User: The target is a dihydrofolate reductase from Planctomycetota, and the binder is a nanobody. How does the starting design sit on it?
Target sequence: MTRVSLIVAMGTSRVIGNEGEIPWNLPADLAYFKKITMGHPIVMGRKTYESIGRPLPGRRNIVLSRTQSLIPGVELFSSVKEVIEAFSEEEIFIIGGGQIYETFLSCVETIYLTEVAGDFQGDAFFPELDLEEWEEISRRDRFADEKNQHDCCFRVLKRISASI
Starting nanobody: QVQLQESGGGLVQPGGSLRLSCAASGDLSNVAQMGWYRQAPGHQRELVAVKYSGGRSQYTESVKGRFTISRDNARKMVYLQMNSLKPEDTAVYYCNAILLIDPGGEESIYDYWGQGTQVTVSS

The predicted pose of the binder on its target:
Amino acid sequence: MTRVSLIVAMGTSRVIGNEGEIPWNLPADLAYFKKITMGHPIVMGRKTYESIGRPLPGRRNIVLSRTQSLIPGVELFSSVKEVIEAFSEEEIFIIGGGQIYETFLSCVETIYLTEVAGDFQGDAFFPELDLEEWEEISRRDRFADEKNQHDCCFRVLKRISASI
Amino acid sequence: QVQLQESGGGLVQPGGSLRLSCAASGDLSNVAQMGWYRQAPGHQRELVAVKYSGGRSQYTESVKGRFTISRDNARKMVYLQMNSLKPEDTAVYYCNAILLIDPGGEESIYDYWGQGTQVTVSS
Repeated sequence: MTRVSLIVAMGTSRVIGNEGEIPWNLPADLAYFKKITMGHPIVMGRKTYESIGRPLPGRRNIVLSRTQSLIPGVELFSSVKEVIEAFSEEEIFIIGGGQIYETFLSCVETIYLTEVAGDFQGDAFFPELDLEEWEEISRRDRFADEKNQHDCCFRVLKRISASI
Repeated sequence: QVQLQESGGGLVQPGGSLRLSCAASGDLSNVAQMGWYRQAPGHQRELVAVKYSGGRSQYTESVKGRFTISRDNARKMVYLQMNSLKPEDTAVYYCNAILLIDPGGEESIYDYWGQGTQVTVSS
């Protein structure tokens, strides 16, 4: 059984990007992202891969795309079903962008959510969550410092709804 | 720390077959993929076949159905079976390995290359 987790950092009003870039610079969040995802397959859309610009070390890099052009260091899959079937008995991490989050959300069991304090201009957003479906199981605040200009909160949310 | 040595290239008539071999040595435990690239004179090197650590294989469109990549972990070998060869397949073929290693904060993508083996398909 594939375990699907999702990791995202978002500002107020669920902003995750603006014109292809993340609106903040938070090294502590990047370190957290690396810590949580290391050793696990990471799943992303083509635009997110292009924004990163290279495969991330220590993890299998998976891009969901219908194109057939090979990308060195990247495994290409064409559908959610194909990904789920390929990683039986593994935990995989959905790392974005917004369309990929939306596409996988019904399969996701755990969300690693970083909430970044502040109002940011944005044109890409994390999907709205149905709060009745999600339980916060962990919460940790982190204050801004000289290298991290915004307060943030690291939350872990688990899916409640297993009855249907 | 990974060394790659290709063999099996040569001259073949159109429609013929060749099997390329790549002998690998060193620490292969963190190899994310092994693959074959080719480079014709005056062209950029192109990835034609890849074998991922999970066992999946993928091919560029021009070789699908004709080329097969395989890996023998016990012998540390990667093979490219090339069937139905065409003059357009004439190139130097390179074995490649990519390692995605996490050294604790630095870039850890290592590309290792063989020296290449010539494949010539006479028209």

Advisor: The structures and outcomes here all come from prediction, not from laboratory measurement. Numbering runs sequentially along each chain, with no antibody scheme.

The binder's CDR2 residues Y52, R56 and Q58 lie along the target's V74 to F77, with R56 also pairing with the target's E75 and E82. In CDR3, L100, E107 and I109 meet the target loop from R54 to G58, while D102 reaches the target's K34 and M38. The binder's Q33, L47, K64 and I98 contact the target between Q68 and G73.

User: Is E to I at position 107 worth pursuing for binding?

Advisor: Not for binding, which is predicted to stay about the same. This CDR3 residue trades a salt bridge with the target's R54 for nonpolar contact with P57, which may compensate. The starting design remains the baseline.

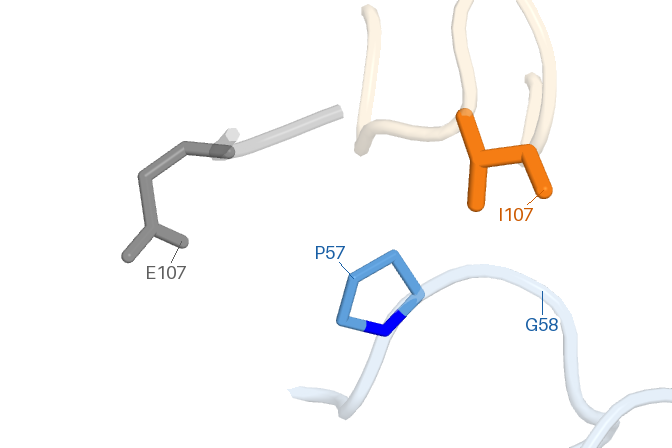
E to I at position 107 near the target's P57 and G58, with the old binder overlaid on the new pose, the old side chain gray, the new one orange and target residues blue. The close-ups each come from a single predicted structure, whose polar contacts are dashed; a bond that most other predictions lack is treated as absent in the text.

User: Does S to K at position 108 improve recognition of the target?

Advisor: Yes, predicted recognition improves greatly, and this candidate becomes the baseline. Serine and lysine at this CDR3 position both only graze the target's P57, and the binder's I109 loses contact with P55, so the contacts don't explain the gain.

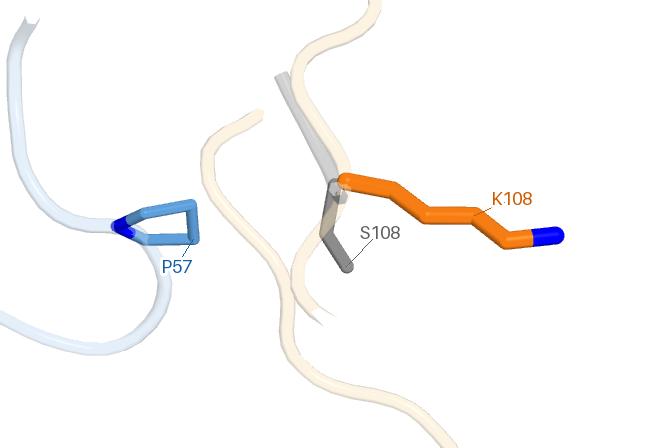
S to K at position 108 beside the target's P57.

User: Gain, loss or no change from L to F at position 100?

Advisor: A predicted loss. Leucine rests against the target's P55 and P57 while its backbone hydrogen-bonds to that of G58. Phenylalanine keeps the proline contacts but loses the bond, and neighboring CDR3 contacts shift. The rigid ring may fit this loop less well.

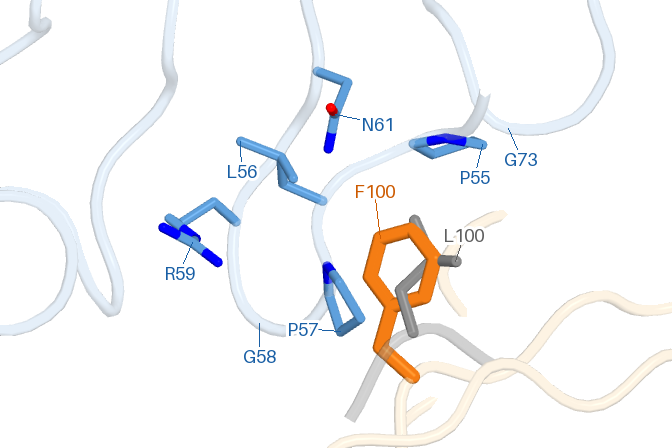
L to F at position 100, with the target's P55 to R59, N61 and G73.

User: If the baseline acquires Y to M at position 52, which way does binding move?

Advisor: Probably nowhere; the prediction stays about flat. Tyrosine in CDR2 lies against the target's V74 and E75 and hydrogen-bonds to the V74 backbone. Methionine keeps the packing and adds G73, while the binder's Q58 picks up a bond to V74. Tyrosine's hydroxyl therefore seems dispensable.

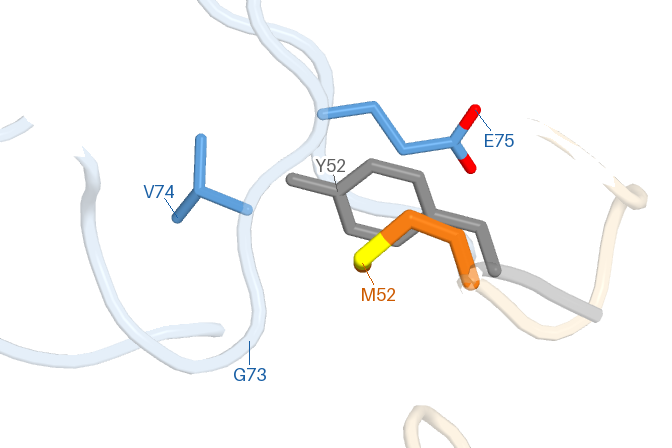
Y to M at position 52 beside the target's G73, V74 and E75.

User: Is L to Y at position 100 worth pursuing?

Advisor: No, it is predicted to bind far worse. Tyrosine reaches the target's R59 and hydrogen-bonds to the G73 backbone, but gives up P55 and the G58 bond. The binder's D102 also loses the target's K34 and M38, suggesting that the larger side chain displaces part of CDR3.

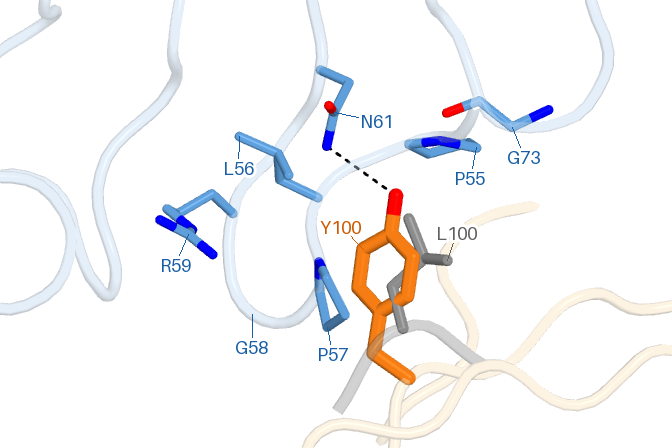
L to Y at position 100, with the target's P55 to R59, N61 and G73.

User: Does G to Q at position 105 improve recognition?

Advisor: No, predicted recognition worsens. The backbone of this CDR3 glycine hydrogen-bonds to the target's K34, which glutamine hardly reaches. Glycine can adopt backbone angles that other residues resist, and the bond may depend on that freedom.

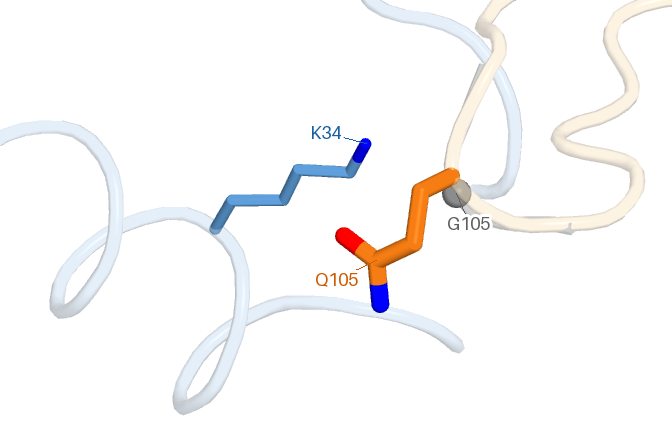
G to Q at position 105 near the target's K34.

User: Gain, loss or no change from I to R at position 109?

Advisor: No real change is predicted. Isoleucine leans on the target's R54 and P57, whereas arginine only brushes P72. The binder's D102 gains P57 but loses M38, and the backbone bonds from L100 and G105 disappear. The contacts don't explain why this costs so little.

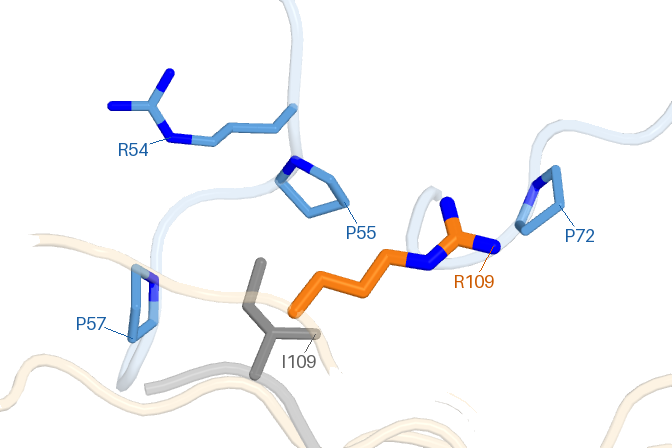
I to R at position 109, with the target's R54, P55, P57 and P72.

User: Suppose the baseline takes E to S at position 107. Where does binding go?

Advisor: Downward, the prediction says. In this baseline, glutamate pairs with the target's R54 and R59 and touches K34 and P57. Short, neutral serine keeps only P57. Charge probably matters in this basic patch; isoleucine is tolerated in the starting design, but there glutamate pairs with R54 alone.

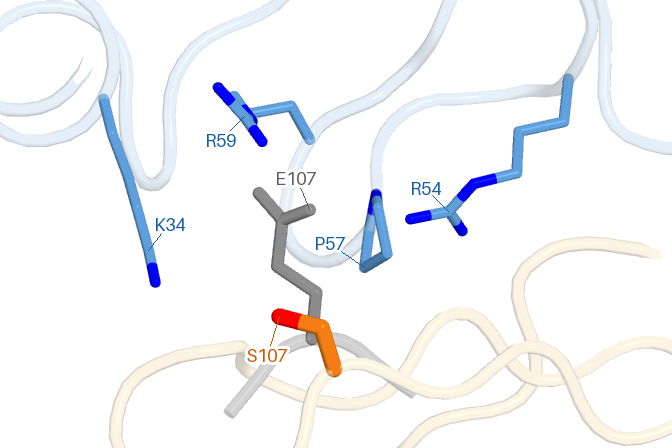
E to S at position 107, with the target's K34, R54, P57 and R59.

User: Is S to P at position 53 worth pursuing?

Advisor: Not for binding; the prediction is essentially unchanged. Serine in CDR2 scarcely meets the target's R60, while proline's backbone hydrogen-bonds to it. The binder's E107 also gains a salt bridge with the target's K34, yet these additions bring no clear benefit.

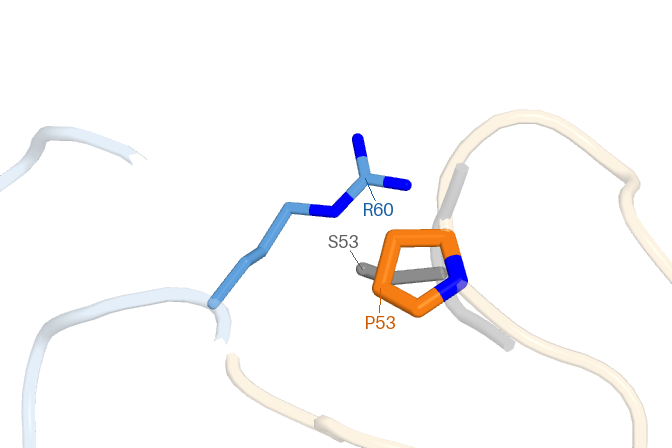
S to P at position 53 near the target's R60.

User: Does L to Q at position 100 improve recognition?

Advisor: No, predicted recognition is far worse. The candidate has no reliable pose, so its contacts can't be read. Glutamine is near leucine's size but polar, so together with the aromatic variants it suggests that the target's P55 and P57 favor a moderately sized, nonpolar partner.

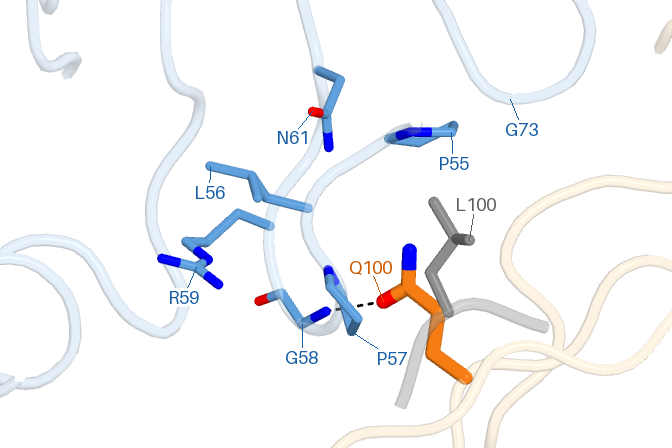
L to Q at position 100, with the target's P55 to R59, N61 and G73.

User: Gain, loss or no change from Y to F at position 52?

Advisor: A predicted gain, making this the new baseline alongside K108. Phenylalanine stays against the target's V74 and E75 without the hydrogen bond. Perhaps the hydroxyl's bond doesn't repay the cost of shedding water, while a ring fits better than flexible methionine.

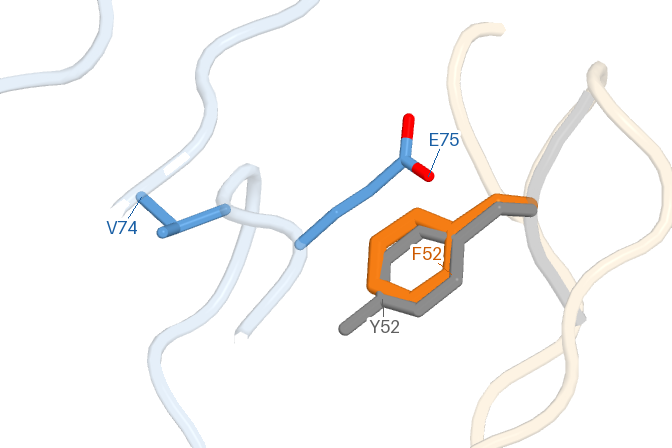
Y to F at position 52 beside the target's V74 and E75.

User: If the baseline acquires I to L at position 98, which way does binding move?

Advisor: Upward, by the prediction, so L98 joins F52 and K108 in the baseline. Isoleucine in CDR3 sits against the target's P72, while leucine only skims P72 and G73. Lighter contact doesn't explain a gain, though moving the branch away from the backbone might ease the fit.

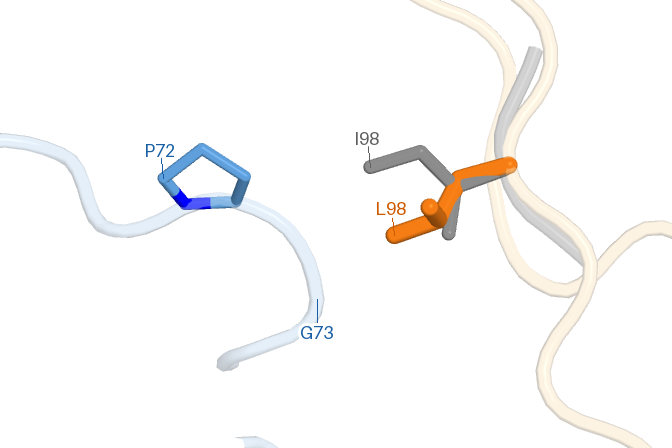
I to L at position 98 near the target's P72 and G73.

User: Is D to P at position 102 worth pursuing?

Advisor: No, it is expected to bind worse. Aspartate forms a salt bridge with the target's K34 and touches M38; proline merely grazes G58. The binder's P103 takes over M38, and E107 gains K34 but loses R54 and P57. Both the lost charge and a stiffer CDR3 could contribute.

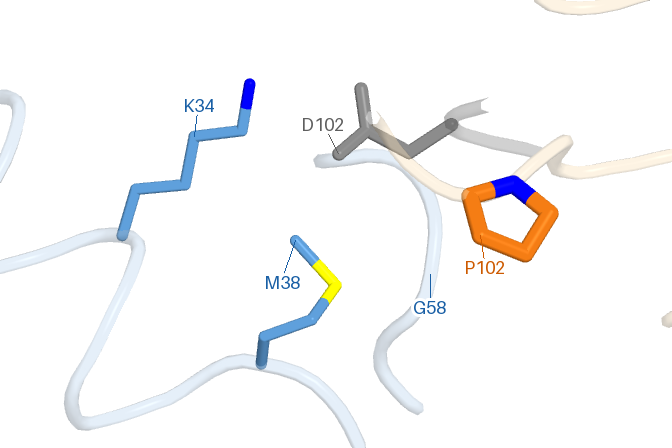
D to P at position 102, with the target's K34, M38 and G58.

User: Does P to R at position 103 improve recognition?

Advisor: No; predicted recognition is about the same. Neither residue holds a lasting contact with the target, which may explain the tolerance. Other CDR3 contacts shift, including loss of the binder's L100 bond to the target's G58, so losing that bond need not be costly by itself.

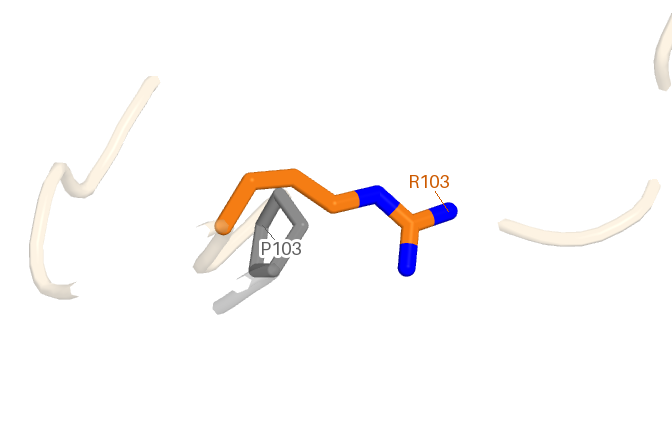
P to R at position 103, with no target residue close enough to draw.

User: Gain, loss or no change from R to F at position 56?

Advisor: A large predicted loss. This CDR2 arginine hydrogen-bonds to the target's L76 backbone, lies against F77 and pairs with E82 on a helix. Phenylalanine keeps F77 and adds A86 but can make neither polar interaction, and some CDR3 contacts vanish too. Nonpolar contact alone seems insufficient here.

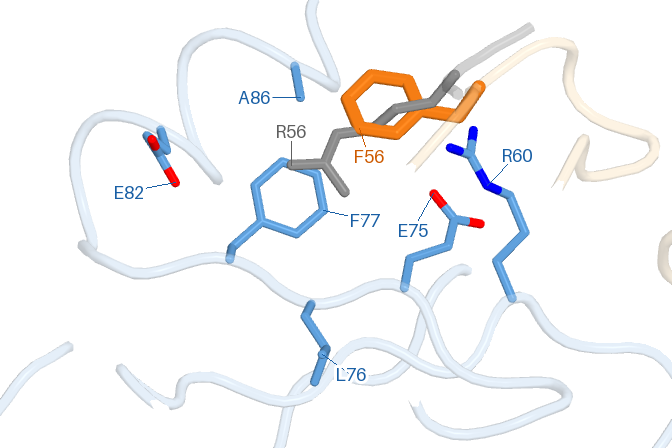
R to F at position 56, with the target's R60, E75 to F77, E82 and A86.

User: Suppose the baseline takes E to Y at position 107. Where does binding go?

Advisor: Most likely downward, in the prediction. Tyrosine spreads over the target's R54, L56 and P57 and hydrogen-bonds to R59, but the salt bridges to those arginines are gone. As with serine, a neutral residue seems a poor substitute once glutamate engages both.

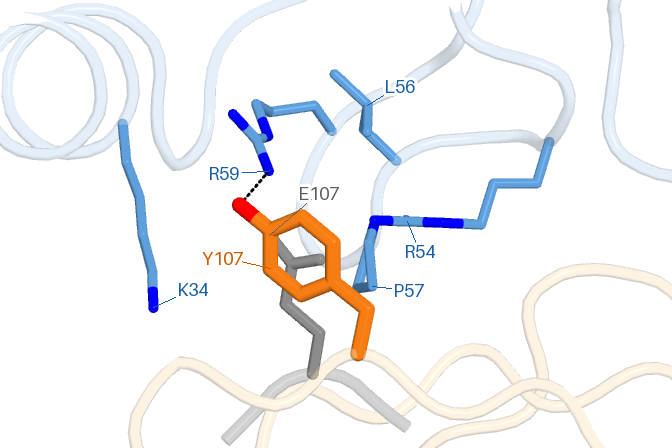
E to Y at position 107, with the target's K34, R54, L56, P57 and R59.

User: Is Q to N at position 58 worth pursuing?

Advisor: No, predicted binding is worse. Both amides hydrogen-bond from CDR2 to the target's L76 backbone, but shorter asparagine no longer nestles against that residue. Contacts shift elsewhere too, so keeping the bond with less reach may pull the binder into a poorer position.

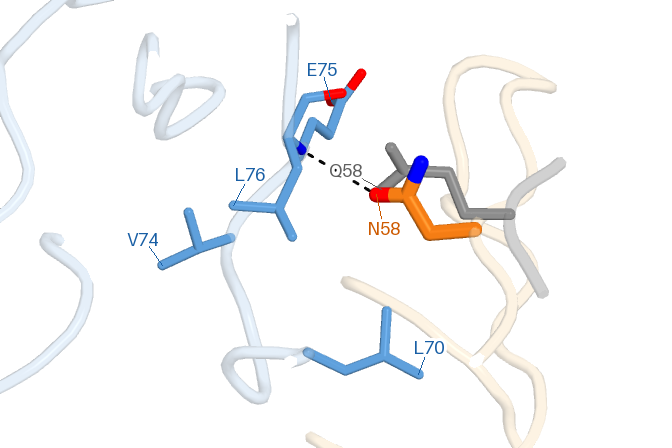
Q to N at position 58, with the target's L70 and V74 to L76.

User: Which design is best overall?

Advisor: The one carrying three mutations: S to K at position 108, Y to F at position 52 and I to L at position 98. It is predicted to bind far better than the start, with a confidently modelled interface.
Final nanobody: QVQLQESGGGLVQPGGSLRLSCAASGDLSNVAQMGWYRQAPGHQRELVAVKFSGGRSQYTESVKGRFTISRDNARKMVYLQMNSLKPEDTAVYYCNALLLIDPGGEEKIYDYWGQGTQVTVSS

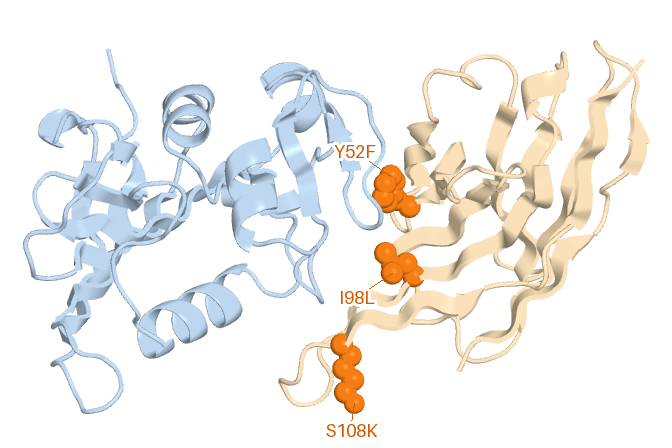
The final complex, with the target pale blue, the binder pale orange and the mutated side chains as orange spheres.

User: What does this target want from a binder?

Advisor: Along the target's V74 to F77 and nearby E82, the predictions favor phenylalanine at binder position 52, arginine at 56 for its charge and hydrogen bonding, and glutamine at 58 for its reach. In CDR3, they favor leucine at 100 against the target's P55 and P57, aspartate at 102 and glycine at 105 by K34, and glutamate at 107 facing R54 and R59. K108 and L98 are favored too, for reasons the contacts leave open.

Binder positions 53, 103 and 109 tolerate the substitutions tried, while Q33 and L47 contact the target but are untested. The predictions argue against aromatic or polar replacements at 100, a stiffer backbone at 102 or 105, a shorter amide at 58, and giving up the charge pairs at 56 and 107 for extra packing.